Mutations in an antibody Fv against a bacterial winged helix-turn-helix protein

The target is a bacterial protein containing a winged helix-turn-helix domain. Its site combines a helical surface, where tryptophans lie among charged residues, with the C-terminal tail.

Target sequence: MIPMVGEAAGKVWHTLKENGEMSPAQLKKKTGSDDKTLWMALGWLAREDKVNFNQIKNTLKISLKARPSA

Starting Fv: VH: QVQLKESGPGLVAPSQSLSITCTVSGFSLTSYEVHWVRQPPGKGLEWLGVIMARGSTLYNSALMSRVSISKDNSKSQVFLKMKSLQTDDTAMYYCAREEYIPSSYDDSIDYWGQGTSVTVSS VL: QAVVTQESALTTSPGETVTLTCRSSTGAVKDSYGANWVQEKPDHLFTGLIGGTSNRMPGVPARFSGSLIGDKAALTITGAQTEDEAIYFCALEYEMRLVFGGGTKLTVL

Numbering is sequential along each chain, not by an antibody scheme, and Fv residues are labelled heavy or light. Nothing was measured in a laboratory: structures and outcomes are both computed predictions. Each variant is compared with the baseline, the best design so far.

1. Heavy Asp106Tyr/Asp107Glu, in CDR-H3, leaves computed binding about level, and the baseline stays. The aspartates' salt bridges to target Lys17 and Arg67 disappear; heavy Tyr106 finds no steady partner and Glu107 only grazes target Trp13. New hydrogen bonds, from heavy Ser103 to target Ser69 and light Glu93 to target Trp13, may compensate.

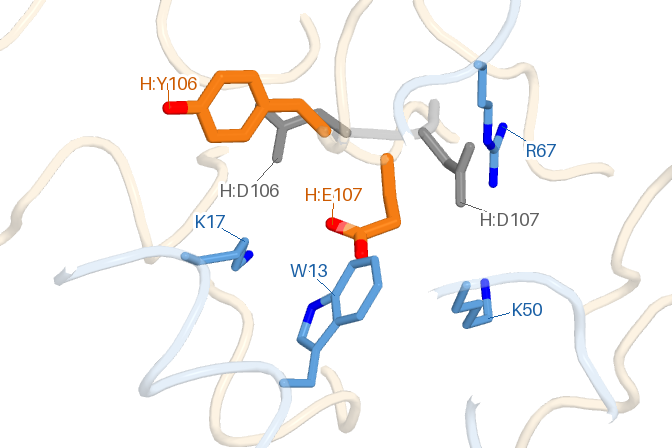
Heavy Asp106Tyr/Asp107Glu near target Trp13, Lys17 and Arg67, with old side chains gray, new ones orange and target residues blue. Here and below, any dashes link polar atoms that lie close in one sampled model; the description keeps to bonds found in a majority of the models.

2. With heavy Glu33Tyr/Ser103Gly, computed binding goes up, and this becomes the baseline. In CDR-H1, tyrosine replaces a salt bridge to target Lys50 with a hydrogen bond and packing. In CDR-H3, glycine keeps the backbone hydrogen bond to target Arg67, which needs no side chain. Either mutation could account for the gain.

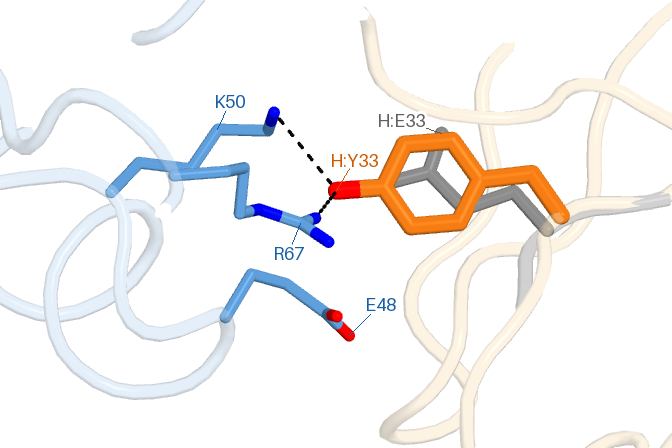
Heavy Glu33Tyr with target Glu48, Lys50 and Arg67.

3. Heavy Arg54Tyr/Gly55Asn, in CDR-H2, sends computed binding sharply down and is dropped. Both original residues hydrogen-bond to target Glu48 through backbone, and the arginine packs against target Arg47 and Glu48. The Fv now docks differently, with the tyrosine on target Thr15, Glu18 and Lys30 and the asparagine brushing target Glu18. The original loop shape may be needed to fit around target Glu48.

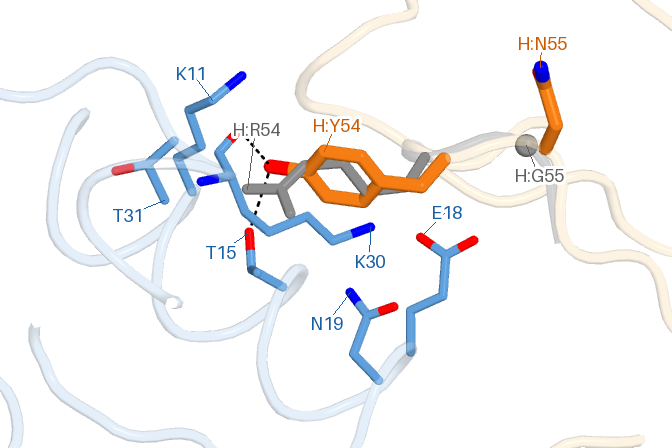
Heavy Arg54Tyr/Gly55Asn near target Thr15, Glu18 and Lys30, with the old binder laid onto the new pose.

4. Heavy Tyr100Phe with light Ser32Thr makes little difference to computed binding and is not kept. Phenylalanine in CDR-H3 still packs on target Arg67, suggesting that the hydroxyl is dispensable. Threonine in CDR-L1 retains serine's hydroxyl, along with its packing and hydrogen bonds at target Lys17 and Glu18.

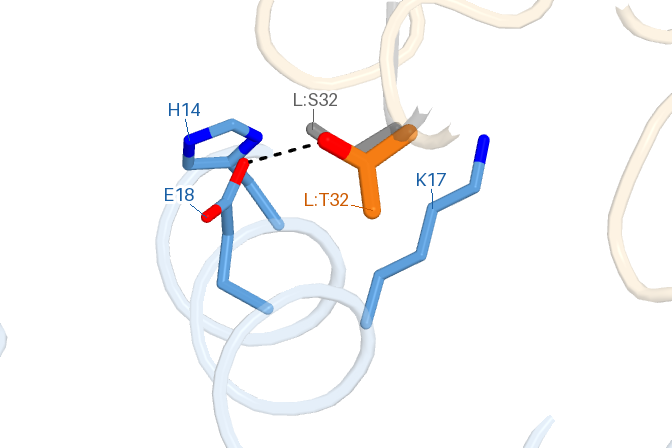
Light Ser32Thr with target His14, Lys17 and Glu18.

5. For heavy Ser31Met/Tyr33Leu/Ser56Asp/Tyr105Phe, computed binding goes far down, and the baseline stands. The mutations span all three heavy CDRs, and no reliable pose emerges. Leucine cannot reproduce the hydrogen bond to target Lys50, and aspartate brings negative charge where serine bonded to target Glu48. These seem likelier causes than the changes near the target's tail, at heavy positions 31 and 105, but none is isolated.

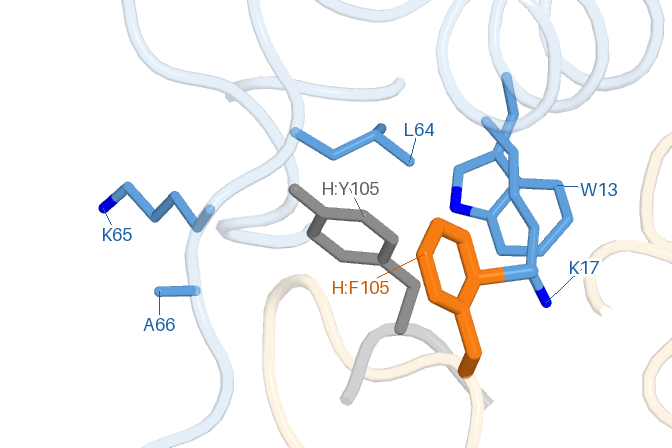
Heavy Tyr105Phe with target Lys17, Leu64, Lys65 and Ala66.

6. Under heavy Ser31Asp/Tyr33Glu/Pro102Lys/Asp107Tyr, computed binding goes up, and all four mutations are carried forward. In CDR-H1, the aspartate turns a glancing contact with target Arg67 into a backbone hydrogen bond, and the glutamate restores the salt bridge to target Lys50. In CDR-H3, lysine packs on target Ser69, which proline only skimmed; heavy position 107 lacks a steady partner before and after. Heavy Met52 also reaches target Lys50, and heavy Ser104 pairs with the backbone of target Arg67. Credit belongs to the set.

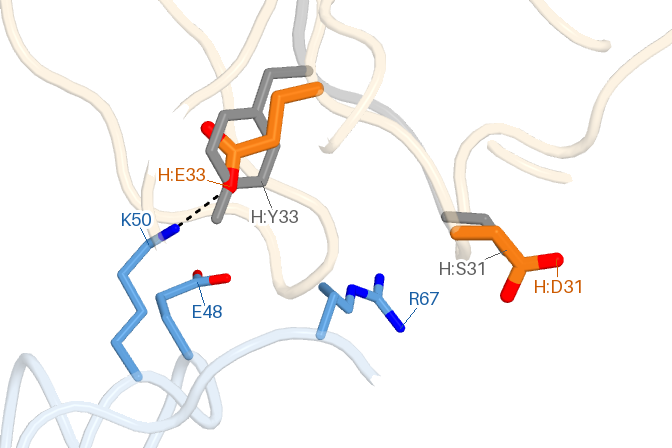
Heavy Ser31Asp/Tyr33Glu with target Glu48, Lys50 and Arg67.

7. Heavy Ala53Val/Tyr100Asn moves computed binding up and becomes the baseline. Valine in CDR-H2 keeps alanine's backbone hydrogen bond to target Glu48. Asparagine in CDR-H3 packs on target Arg67 as tyrosine did and adds a hydrogen bond, while heavy Tyr105 and Tyr107 also engage that arginine. A fuller grip on it plausibly outweighs the new proximity of two positive charges, heavy Arg54 and target Arg47.

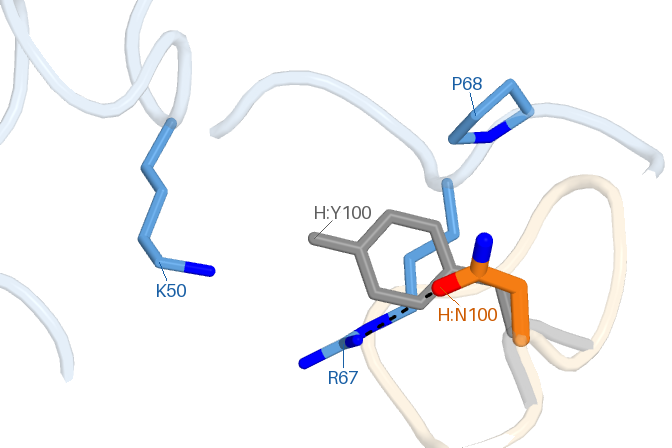
Heavy Tyr100Asn with target Lys50, Arg67 and Pro68.

8. Computed binding holds roughly steady with heavy Glu33Ala and light Glu95Gln, which are not retained. Target Lys50 loses its CDR-H1 salt bridge and its packing with heavy Met52, so neither appears essential. Glutamine in CDR-L3 lies against target Gly10, Lys11 and His14 just as glutamate did, suggesting that shape matters more than charge there.

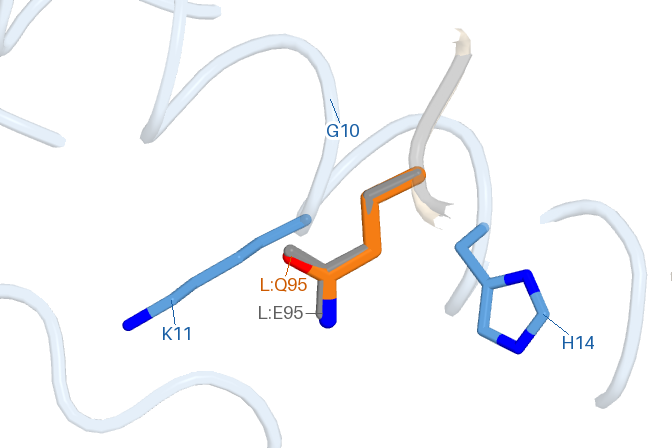
Light Glu95Gln with target Gly10, Lys11 and His14.

9. Heavy Ser104Glu/Tyr105Gln, in CDR-H3, takes computed binding down and is set aside. The tyrosine packs across target Lys17, Leu64, Lys65 and Ala66 and makes a backbone hydrogen bond to target Arg67; glutamine reaches only target Leu64. The glutamate still has a backbone hydrogen bond to target Arg67, so losing the broad aromatic surface is a plausible cause.

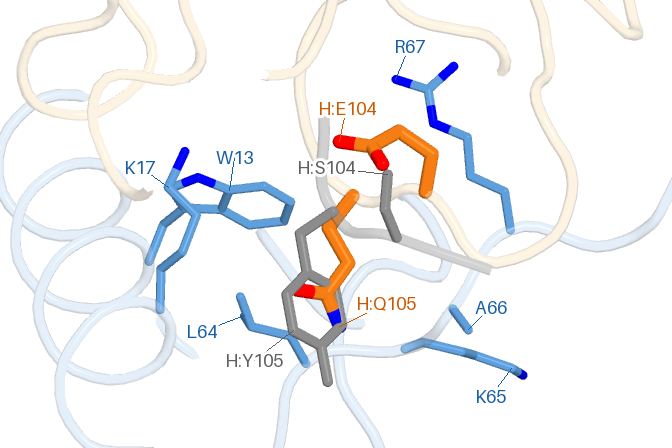
Heavy Ser104Glu/Tyr105Gln with target Lys17, Leu64, Lys65, Ala66 and Arg67.

10. Heavy Ser56Thr/Gly103Ala leaves computed binding essentially unchanged, as is the baseline. Threonine in CDR-H2 preserves serine's contacts with target Trp44 and Glu48 and adds a hydrogen bond to target Arg47, whose charge is no longer close to heavy Arg54. Alanine in CDR-H3 loses the backbone bond to target Arg67. These effects may cancel.

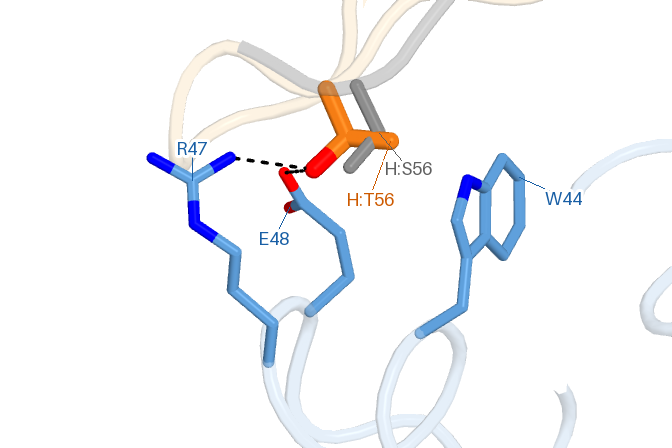
Heavy Ser56Thr with target Trp44, Arg47 and Glu48.

11. Combining heavy Glu98Asp/Tyr107His with light Tyr33Asp/Gly34Ile drives computed binding steeply down; the baseline remains. In CDR-H3, both mutated residues let go of target Arg67, as does heavy Asn100, although heavy Asp106 gains a salt bridge to it. In CDR-L1, isoleucine adds packing on target Lys17, but aspartate replaces a ring resting on target His14 with negative charge near target Glu18. Lost packing and repulsion could both contribute.

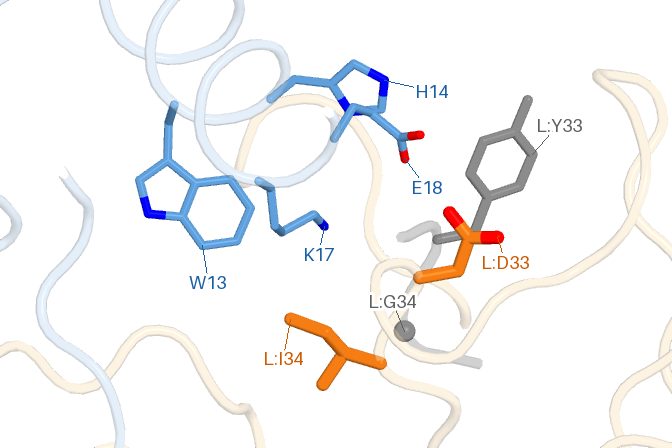
Light Tyr33Asp/Gly34Ile with target His14, Lys17 and Glu18.

12. Heavy Met52Glu/Thr57Lys/Gly103Gln with light Lys30Leu brings computed binding far down and is discarded. The complex cannot be modelled with confidence. In CDR-H2, methionine packed on target Trp44, Glu48 and Lys50, a setting that may suit an acid poorly, whereas threonine hardly met the target. Leucine in CDR-L1 cannot keep the salt bridge to target Glu18, and glutamine adds bulk where CDR-H3 bonded to target Arg67.

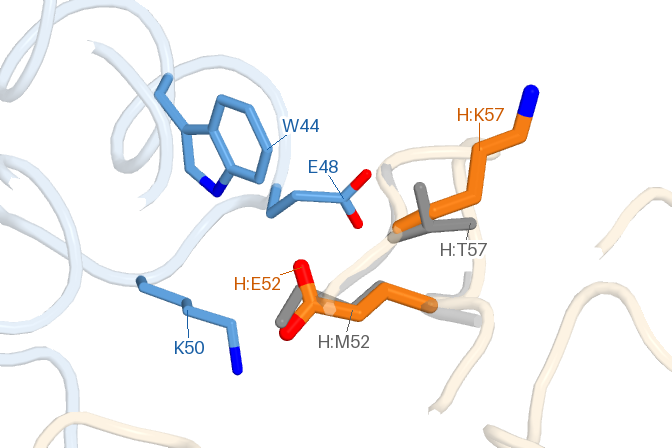
Heavy Met52Glu/Thr57Lys with target Trp44, Glu48 and Lys50.

13. With heavy Asn100Tyr/Tyr105Asp, in CDR-H3, computed binding goes down, and neither mutation is kept. The restored tyrosine packs on target Arg67 and Pro68 but lacks asparagine's hydrogen bond. Aspartate forms a salt bridge to target Lys17 and still touches target Leu64, yet gives up target Lys65, Ala66 and Arg67. An added ion pair apparently cannot offset the weaker hold on the tail.

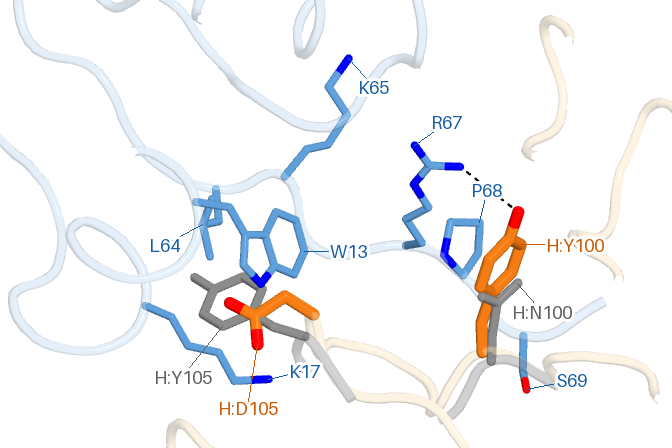
Heavy Asn100Tyr/Tyr105Asp with target Lys17, Leu64, Lys65, Arg67 and Pro68.

14. Heavy Ser56Glu/Ser104Glu pushes computed binding sharply down and is not adopted. The CDR-H2 glutamate gains a salt bridge to target Arg47 and a hydrogen bond to target Trp44, while the CDR-H3 glutamate keeps its backbone bond to target Arg67. The contacts do not readily explain so large a drop. Heavy Met52 does leave target Lys50, and replacing the hydroxyl bonded to target Glu48 with a like charge may be costly.

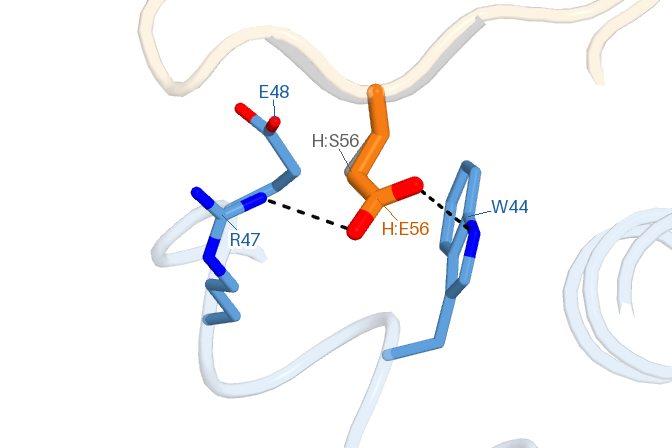
Heavy Ser56Glu with target Trp44, Arg47 and Glu48.

15. For heavy Met52Asn/Arg54Asp with light Ser32Lys/Arg97Tyr, computed binding goes steeply down, leaving the baseline in place. No dependable pose is found. CDR-H2 loses the methionine that covered target Trp44 and acquires an acid where arginine lay against target Glu48. CDR-L1 gains a lysine where serine met target Lys17, another possible repulsion. The CDR-L3 arginine only grazed target Glu7. The individual effects cannot be separated.

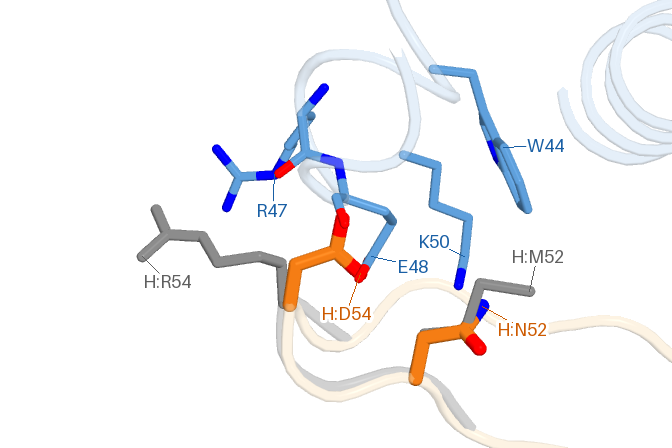
Heavy Met52Asn/Arg54Asp near target Trp44, Arg47, Glu48 and Lys50, with the variant laid onto the earlier design's pose.

16. Light Lys30Asn/Met96Phe sends computed binding far down and is dropped. Asparagine in CDR-L1 forfeits the salt bridge to target Glu18. Phenylalanine in CDR-L3 keeps methionine's packing on target Gly10, Trp13, Trp44, Leu45 and Lys50 and adds target Ala9, while heavy Tyr105 leaves target Lys17. The lost ion pair, or a rigid ring fitting less well than a flexible chain, could be responsible.

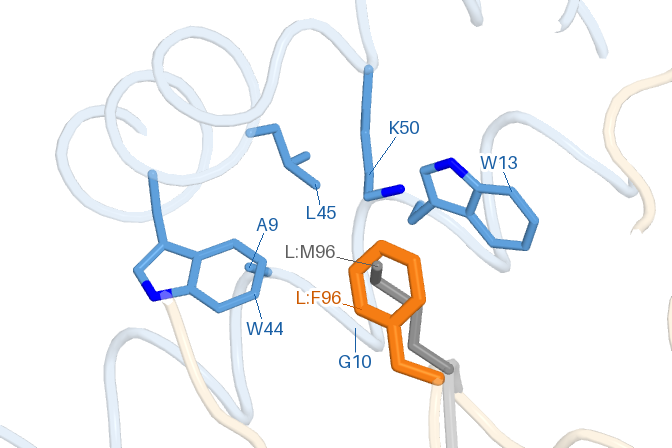
Light Met96Phe with target Ala9, Gly10, Trp13, Trp44, Leu45 and Lys50.

17. Computed binding goes down with heavy Glu99Arg and light Glu93Arg, and the baseline stays. Heavy position 99, in CDR-H3, has little contact either way. The CDR-L3 arginine still packs on target Trp13 but loses the salt bridge to target Lys17. Despite new bonds elsewhere to target His14 and Arg67, heavy Gly103 and Ser104 lose their backbone pairing with the tail. Added positive charge probably suits this basic region poorly.

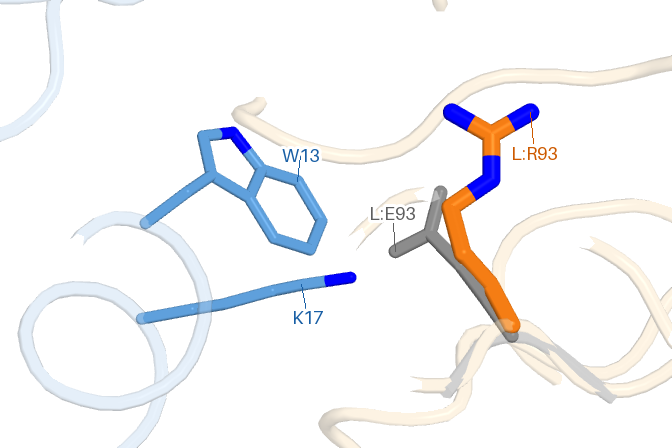
Light Glu93Arg with target Trp13 and Lys17.

The best design overall is variant 7, which differs from the start by heavy Ser31Asp/Ala53Val/Tyr100Asn/Pro102Lys/Ser103Gly/Asp107Tyr. Its computed binding is far above the starting level, and its interface is modelled with confidence.

Final Fv: VH: QVQLKESGPGLVAPSQSLSITCTVSGFSLTDYEVHWVRQPPGKGLEWLGVIMVRGSTLYNSALMSRVSISKDNSKSQVFLKMKSLQTDDTAMYYCAREENIKGSYDYSIDYWGQGTSVTVSS VL: QAVVTQESALTTSPGETVTLTCRSSTGAVKDSYGANWVQEKPDHLFTGLIGGTSNRMPGVPARFSGSLIGDKAALTITGAQTEDEAIYFCALEYEMRLVFGGGTKLTVL

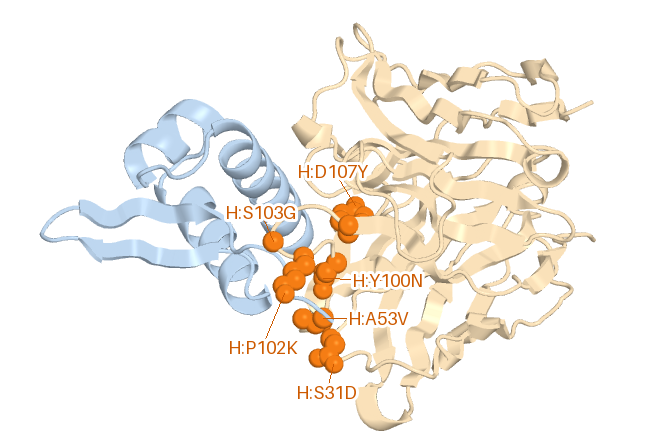
The final complex, with the target pale blue, the binder pale orange and side chains that differ from the start as orange spheres.

The predictions favor a binder that holds both the target's tail and its helices, though every inference rests on combined mutations. At the tail, they favor surrounding target Arg67 with an acid at heavy 98, a small hydrogen-bonding side chain at heavy 100 and backbone bonds from heavy 103 and 104, with a tyrosine at heavy 105 spanning target Leu64 to Ala66. On the helices, they favor flexible hydrophobic methionines at heavy 52 and light 96 against target Trp44, heavy Arg54 and Gly55 at target Glu48, and serine or threonine at heavy 56 and light 32. Light Lys30 and Glu93 supply complementary charges for target Glu18 and Lys17, whereas the charges at heavy 33 and light 95 appear optional. The predictions argue against new acids beside target Glu48 or Glu18, positive charge facing target Lys17, and trading broad packing for a single salt bridge.